Q: The target is an OmpR/PhoB-type domain-containing protein from Comamonadaceae: MFEQNSPHIAVLDPSPRTRWHASRAVKMLGYTPVVFAHVDELISQVAPGGNFEAMLLSIPSAPDDVQKLVGQVRETLRYHTPLIMSARKRQIRGLSLLHAGPDDAVLPEPSTFEEMYFMLEFFLRQRNRPVVPRSLDWQEFSLLSPFDMVDVAGTEIRLTPIEFDLAAEFFRHMNRPLDREHLEMIGWQSGVAAGSRTLDANVSKLRRKLGLYVDQPHGLSLHAVWGMGYQLSQLGKREAPGTWTFPADFRVASAAPSQLST

The starting binder is a nanobody: EVQLAESGGGLVEPGGSLRLSCAASGRSISDYIMGWGRQAPGKQRELVATITSDGTTIYVDSVKGRFTISRDNAKNTVYLQMNSLKPEDTAVYYCNALGLSPEGFYQWSWGQGTQVTVSS

Here is the predicted structure of the unmutated complex.
Amino acid sequence: MFEQNSPHIAVLDPSPRTRWHASRAVKMLGYTPVVFAHVDELISQVAPGGNFEAMLLSIPSAPDDVQKLVGQVRETLRYHTPLIMSARKRQIRGLSLLHAGPDDAVLPEPSTFEEMYFMLEFFLRQRNRPVVPRSLDWQEFSLLSPFDMVDVAGTEIRLTPIEFDLAAEFFRHMNRPLDREHLEMIGWQSGVAAGSRTLDANVSKLRRKLGLYVDQPHGLSLHAVWGMGYQLSQLGKREAPGTWTFPADFRVASAAPSQLST
Amino acid sequence: EVQLAESGGGLVEPGGSLRLSCAASGRSISDYIMGWGRQAPGKQRELVATITSDGTTIYVDSVKGRFTISRDNAKNTVYLQMNSLKPEDTAVYYCNALGLSPEGFYQWSWGQGTQVTVSS
């Protein structure tokens, strides 16, 4: 039986780039993003009183457009749905005149991806809602959300957002092949297609940046699986103490693997 | 977190006056945009007046010239002086605060409300 109230967070933003960043932050925290480019899409696709944990809403520049947009959103969503509004500082006085709910907030623009992530994480925690931990640990590897960074035995390696999201998925599925459609969905969400043969290029870059070759000391290989996609594999027994004592099908809630290897 | 407590509501005849107070605690209101909203029976809450941290005031047209919002940052209190009251002003009046959090975003806080009844 399907649960009708799933943990969704809505994103309404006409800009494909910032919409993608907001969607990514939602996913990174463990929620399902539902994205809209325009309020008409929201109205047509969401029955009145639609149930979301929150809405990330990009505020238009013109003051009259702001009042209209927020009114349309309020008429569509459940009354108590928190609105997290991205707005320039000069707009904040005008937003103080909105019919604001008790849990509404304004994120001043410009904001970094990290600031958006931390604000959303804070909102969820204030409401006692679960969030995915910022660190995904596997042996000497620590994948550090939202910084798109991997610590490998004390060396910090910066990844692109796509490389980081792929890496996180591979580490969660150690020794299990992931098909191309799955990996492409991870890296290229709706509205912002990677638009290129870039899965192979991104996997190649990720492999190089993290040293995921058969002949490298980490004991991990990121390799193609013919007719399927890619797999991150734990290679045979290694001298490193944590590599082979940790379950291949790792769950984030289990004991941190770095304690065993470092 | 700022906590807001309204007082000063009551029953008054048309043409009368009331002064509402909003006592804030937990944080200083000096950096907050403060305001008053109201909710009449069967209607949605509407904003009435706003006062910025630097003292700039904004009113909805229905109360201009009759209502005055003011703030006393030393007492951590906001006031709404309501003159020439009309039966249409009957509502629960709520104080609100919009302020910058340590996390870098603006958030609203609302009080519990105080009843104002204007009847002949």

Where do they meet?

A: With each chain numbered sequentially, the site covers the target's helical Ile92 to Leu97, the loop after it, a strand bearing Ala105, Val106 and Pro108, and helical Met119 and Phe122. The binder's CDR3 lies along the strand, with CDR1, CDR2 and framework residues at the first helix and loop. Every structure and binding effect here is computed, not measured.

Q: What happens on changing the binder's tyrosine 106 to tryptophan?

A: This CDR3 tyrosine packs against the target's Ile92, Val106 and Pro108, and makes a backbone hydrogen bond with Val106. The swap is predicted to weaken binding greatly and is dropped. No reliable pose emerges; the larger ring may not fit in this setting.

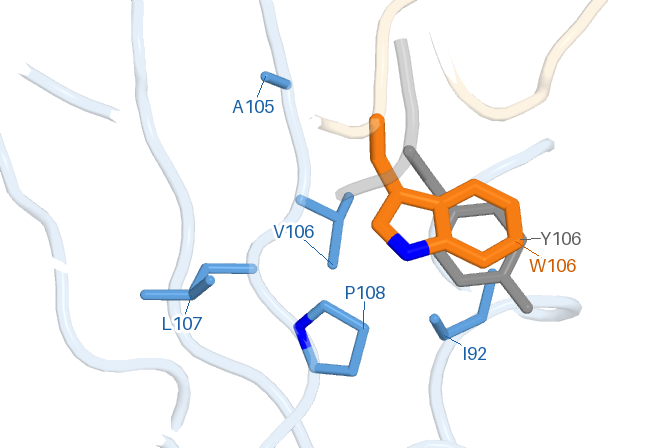
Tyrosine 106 to tryptophan, overlaid on the earlier pose near Ile92, Val106 and Pro108, with the old side chain gray, the new one orange and target residues blue. Dashes in these pictures mark polar contacts in a single prediction; a bond that most other predictions lack is treated as absent in the text.

Q: And isoleucine 33 to asparagine, in CDR1?

A: Ile33 rests on the target's Ser96. The variant comes out ahead in the prediction and becomes the running best. Asn33 only grazes the target's Arg93 and Ser96, but an amide plausibly suits these polar neighbors better. Elsewhere, the binder's Gln107 gains contact with the target's Ala105, while its Trp110 leaves Pro102.

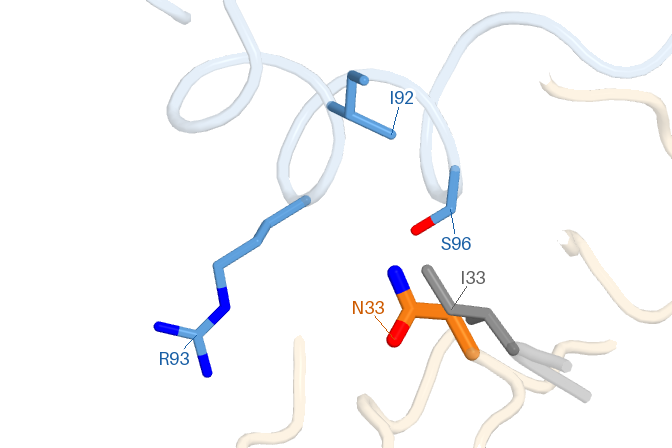
Isoleucine 33 to asparagine, with the target's Ile92, Arg93 and Ser96.

Q: What about asparagine 33 to isoleucine, with leucine 100 to arginine?

A: Asn33 makes those light contacts, and Leu100 in CDR3 has no consistent partner. The calculation disfavors the pair, so Asn33 stays. Ile33 skims the target's Ile92, Arg93 and Ser96, and Arg100 finds no steady contact. Undoing the earlier swap probably costs something, though the arginine may contribute.

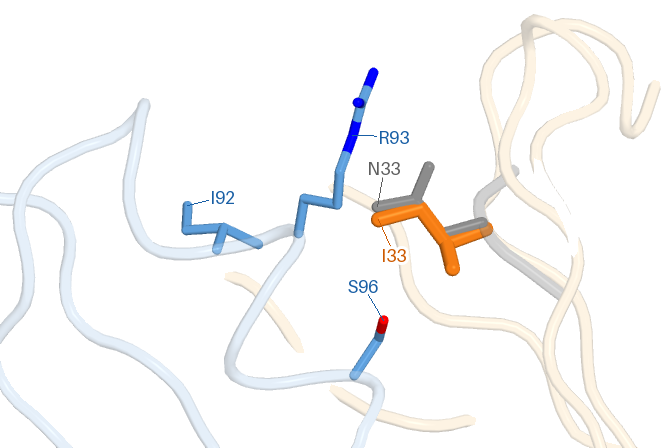
Asparagine 33 to isoleucine, with the target's Ile92, Arg93 and Ser96.

Q: Aspartate 54 to leucine, plus tyrosine 106 to arginine?

A: Asp54 in CDR2 forms a salt bridge with the target's Arg93, while Tyr106 sits against Ile92 and Pro108. Binding is predicted to be far weaker, and neither swap is kept. With no dependable pose, either the lost negative charge or the new charge on a nonpolar patch could be responsible.

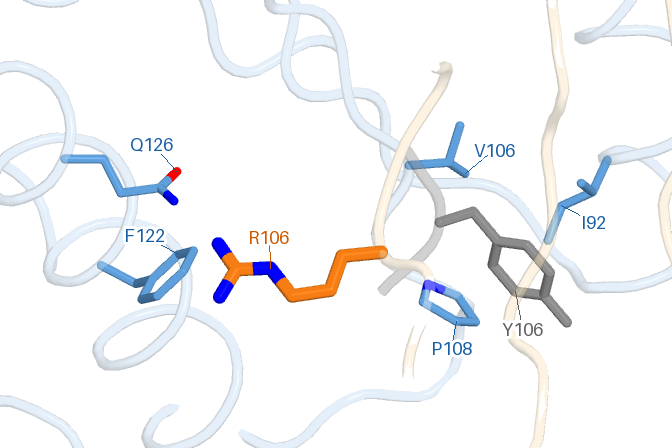
Tyrosine 106 to arginine, overlaid on the earlier pose near the target's Ile92, Val106 and Pro108.

Q: How does tyrosine 106 to tryptophan fare with Asn33 present?

A: The tyrosine still touches the target's Ile92 and Pro108 and bonds to Val106's backbone. This variant falls far behind in the prediction and is discarded. Its pose is uncertain, and Asn33 alone apparently does not help accommodate the ring.

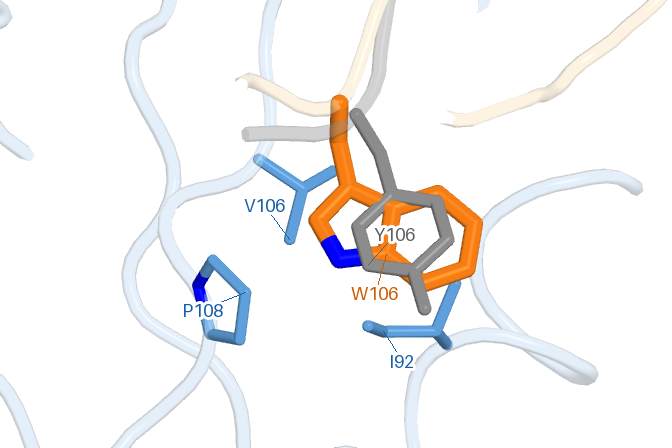
Tyrosine 106 to tryptophan, overlaid on the earlier pose near the target's Ile92, Val106 and Pro108.

Q: Leucine 98 to phenylalanine, together with glutamine 107 to arginine?

A: In CDR3, Leu98 just brushes the target's Ile92 and Ser96, and Gln107 lies on Ala105. The pair is expected to enhance affinity and joins the running best. Phe98 packs against the target's Ile92, Ser96 and Val106, Arg107 keeps the Ala105 contact, and the binder's Trp110 returns to Pro102. The ring may fill space that leucine leaves empty, but the two swaps' effects cannot be separated.

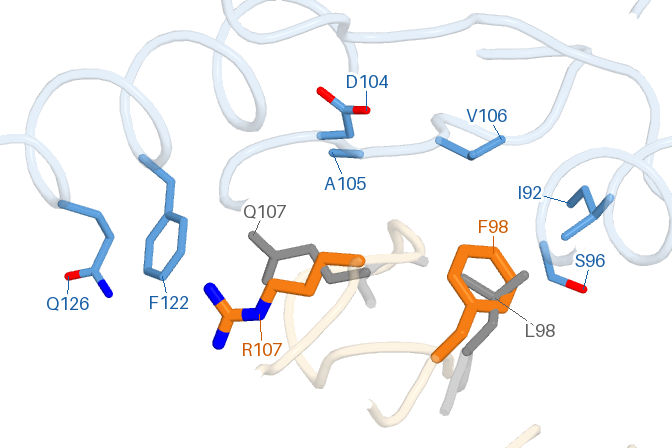
Leucine 98 to phenylalanine and glutamine 107 to arginine, with the target's Ile92, Ser96, Ala105 and Val106.

Q: Aspartate 54 to asparagine, with arginine 107 to leucine?

A: Asp54 pairs with the target's Arg93, and Arg107 rests on Ala105. The variant is predicted to bind much more weakly and is set aside. No trustworthy pose remains. Neutralizing the aspartate is a plausible cause, but the leucine could matter too.

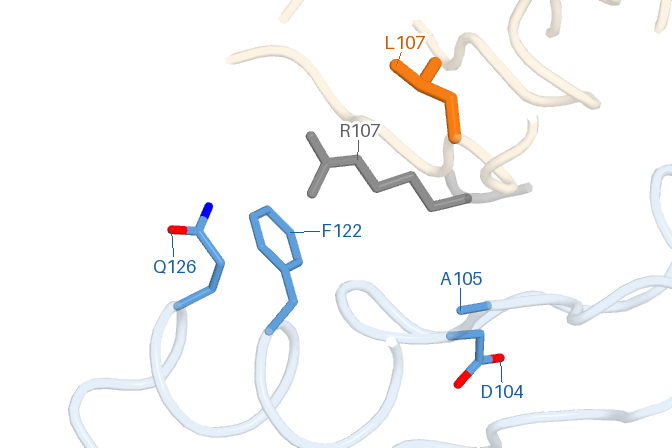
Arginine 107 to leucine, overlaid on the earlier pose near the target's Asp104, Ala105, Phe122 and Gln126.

Q: Threonine 56 to serine, and tyrosine 106 to lysine?

A: Thr56 in CDR2 hydrogen-bonds to the target's Arg93, and Tyr106 covers Ile92 and Pro108. These swaps are strongly disfavored by the calculation, and both are dropped. The binder has no convincing placement. Serine retains a hydroxyl, so suspicion falls more on lysine's charge against nonpolar residues, though neither swap appears alone.

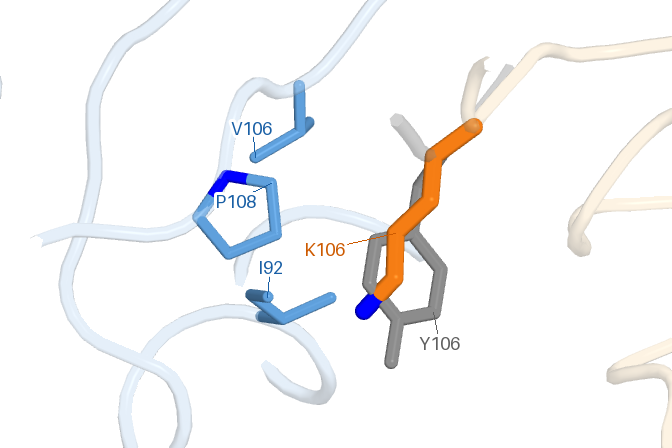
Tyrosine 106 to lysine, overlaid on the earlier pose near the target's Ile92, Val106 and Pro108.

Q: What about tyrosine 106 to phenylalanine?

A: Tyr106 has the same partners, Ile92, Pro108 and the Val106 backbone. Predicted binding is essentially unchanged, so tyrosine stays. Phe106 keeps all those contacts, suggesting the hydroxyl is dispensable. The binder's Asp54 loses its salt bridge without evident cost.

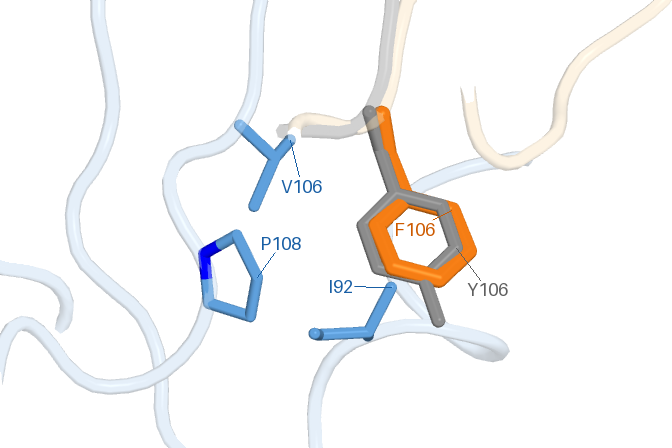
Tyrosine 106 to phenylalanine, with the target's Ile92, Val106 and Pro108.

Q: Threonine 52 to serine, with tyrosine 106 to isoleucine?

A: Thr52 in CDR2 lightly touches the target's Arg93, and Tyr106 packs as before. The combination is expected to reduce affinity and is not kept. Ser52 still grazes Arg93, while Ile106 meets the target's Ile92, Val106 and Pro108 and retains the backbone bond. The binder's Phe98 even gains contact with Leu95, so the contacts do not explain the decline.

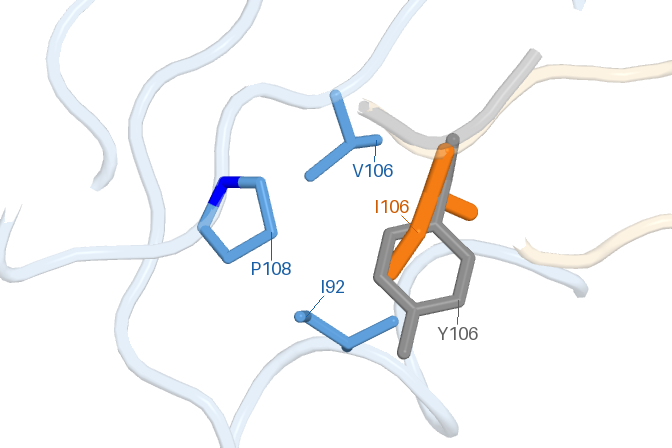
Tyrosine 106 to isoleucine, with the target's Ile92, Val106 and Pro108.

Q: Phenylalanine 98 to tyrosine?

A: Phe98 nestles against the target's Ile92, Ser96 and Val106. The variant comes out level in the prediction, and phenylalanine remains. Tyr98 preserves the packing and adds a hydrogen bond to Ile92's backbone, while the Asp54 salt bridge disappears. The shared ring seems to be what counts.

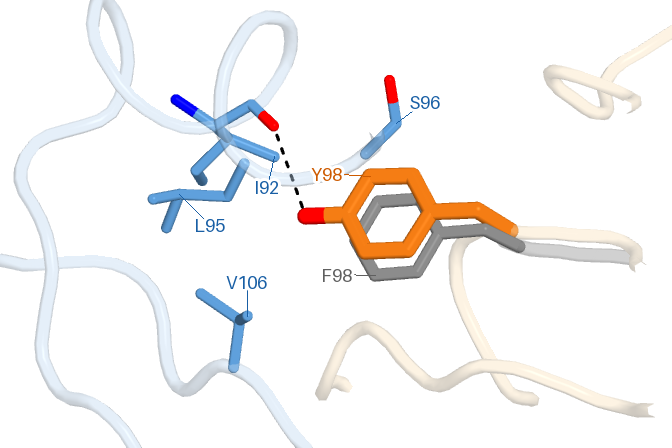
Phenylalanine 98 to tyrosine, with the target's Ile92, Leu95, Ser96 and Val106.

Q: Aspartate 54 to serine, alone?

A: Asp54 is salt-bridged to the target's Arg93. A large reduction in affinity is expected, so aspartate stays. No credible pose results, as with the other replacements here. Negative charge near Arg93 may matter, although the bridge itself cannot be the whole explanation, since other variants lose it harmlessly.

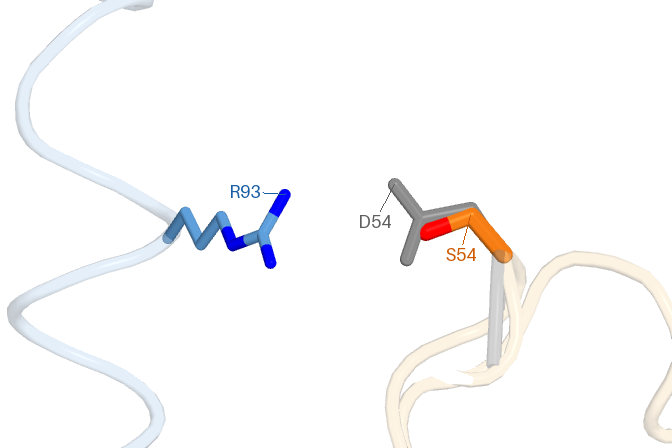
Aspartate 54 to serine, overlaid on the earlier pose near the target's Arg93.

Q: Glutamate 103 to arginine, in CDR3?

A: Glu103 leans on the target's Phe122. The calculation has no real preference, and glutamate is retained. Arg103 also leans on Phe122, though the binder's Leu47 loses touch with His99. The contact probably uses the side chain's carbon stem, whatever its charge.

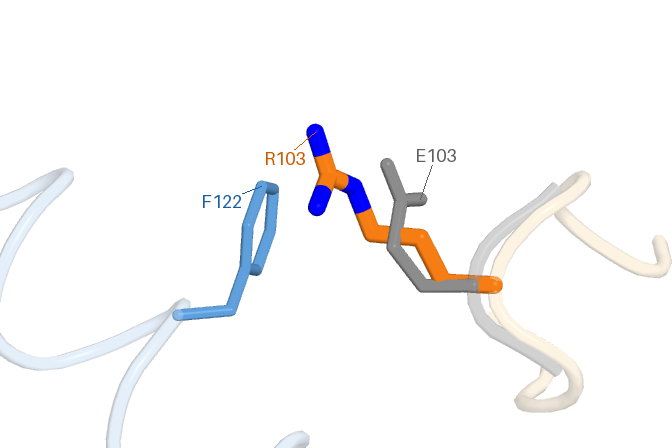
Glutamate 103 to arginine, with the target's Phe122.

Q: Phenylalanine 105 to tyrosine?

A: This CDR3 ring sits among the target's Ala105, Leu107, Met119 and Phe122. The swap is predicted to weaken binding and is left behind. Tyr105 loses the Met119 contact, perhaps because a hydroxyl sits poorly in such a hydrophobic pocket.

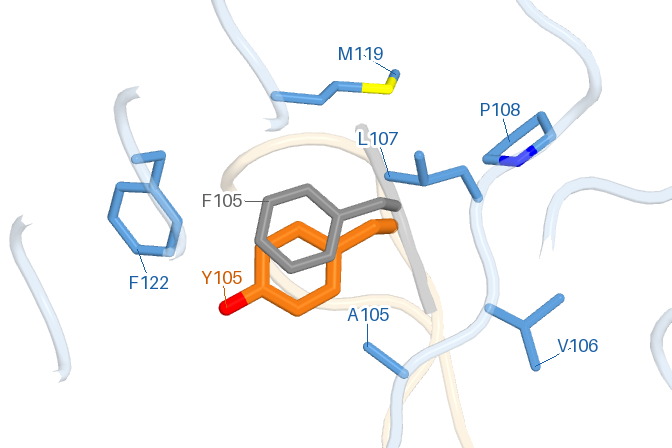
Phenylalanine 105 to tyrosine, with the target's Ala105, Leu107, Met119 and Phe122.

Q: Phenylalanine 98 to glutamine?

A: Phe98 contacts the target's Ile92, Ser96 and Val106. Glutamine comes out far behind in the prediction and is not adopted. The pose becomes unreliable, likely because a flexible amide cannot replace the nonpolar surface that leucine, phenylalanine and tyrosine offer.

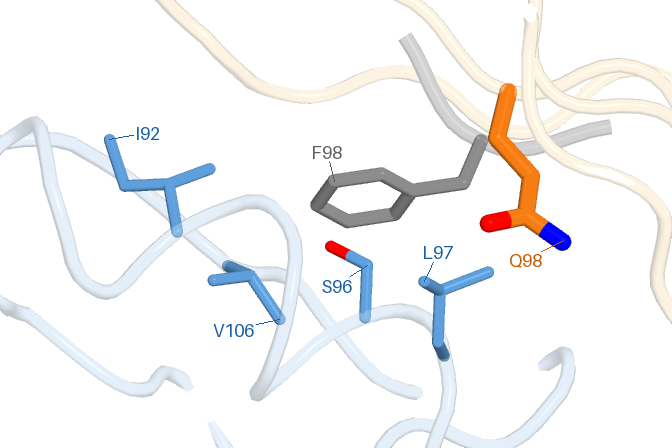
Phenylalanine 98 to glutamine, overlaid on the earlier pose near the target's Ile92, Ser96 and Val106.

Q: And tyrosine 106 to tryptophan, with Phe98 and Arg107 present?

A: Tyr106 lies on the target's Ile92 and Pro108, with its backbone bonded to Val106. This variant is predicted to bind more tightly and becomes the running best. Trp106 keeps those contacts and also reaches Arg93, while the Asp54 salt bridge is lost. Since the same swap fares badly without Phe98 and Arg107, one or both may settle CDR3 so the larger ring fits.

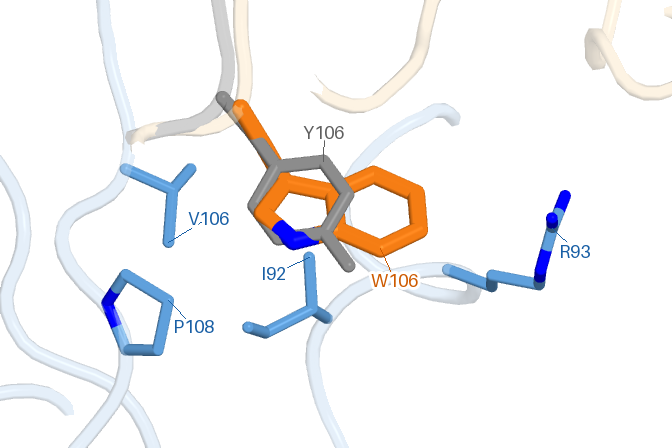
Tyrosine 106 to tryptophan, with the target's Ile92, Arg93, Val106 and Pro108.

Q: Serine 53 to glutamine, in CDR2?

A: Ser53 makes only glancing contact with the target's Arg93. Expected affinity hardly moves, so serine stays. Gln53 hydrogen-bonds to Arg93, and the binder's Gln44 gains contact with Arg74. The new bond may merely replace bonds to water.

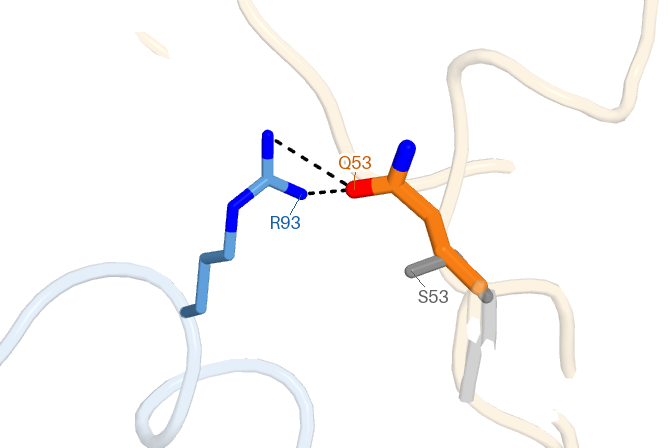
Serine 53 to glutamine, with the target's Arg93.

Q: Which design is best overall?

A: The one carrying Asn33, Phe98, Trp106 and Arg107: EVQLAESGGGLVEPGGSLRLSCAASGRSISDYNMGWGRQAPGKQRELVATITSDGTTIYVDSVKGRFTISRDNAKNTVYLQMNSLKPEDTAVYYCNAFGLSPEGFWRWSWGQGTQVTVSS

It is predicted to bind far more tightly than the start, with moderate confidence in the modelled interface.

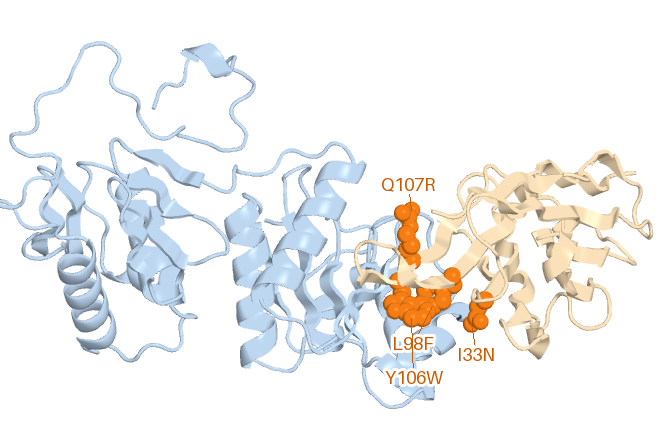
The final complex, with the target pale blue, the binder pale orange and side chains that differ from the start as orange spheres.

Q: What does this target want from a binder?

A: The predictions favor a CDR3 that pairs its backbone with the target's Val106 and surrounds that strand with aromatic rings. On the binder, that means phenylalanine or tyrosine at 98, phenylalanine at 105 toward the target's Met119 and Phe122, and a ring at 106, with tryptophan favored only in the design carrying Phe98 and Arg107. The binder's Trp108, Trp110, Leu47 and Ile58 add packing, though no variant alters them.

Near the target's Arg93 and Ser96, the predictions favor Asp54 and Asn33, the latter hydrogen-bonding to both in the final model. Position 103 tolerates either charge, and extra hydrogen bonds from 53 or 98 bring no predicted gain. They argue against replacing Asp54, putting glutamine at 98, adding a hydroxyl at 105 and, less certainly, placing positive charge or isoleucine at 106.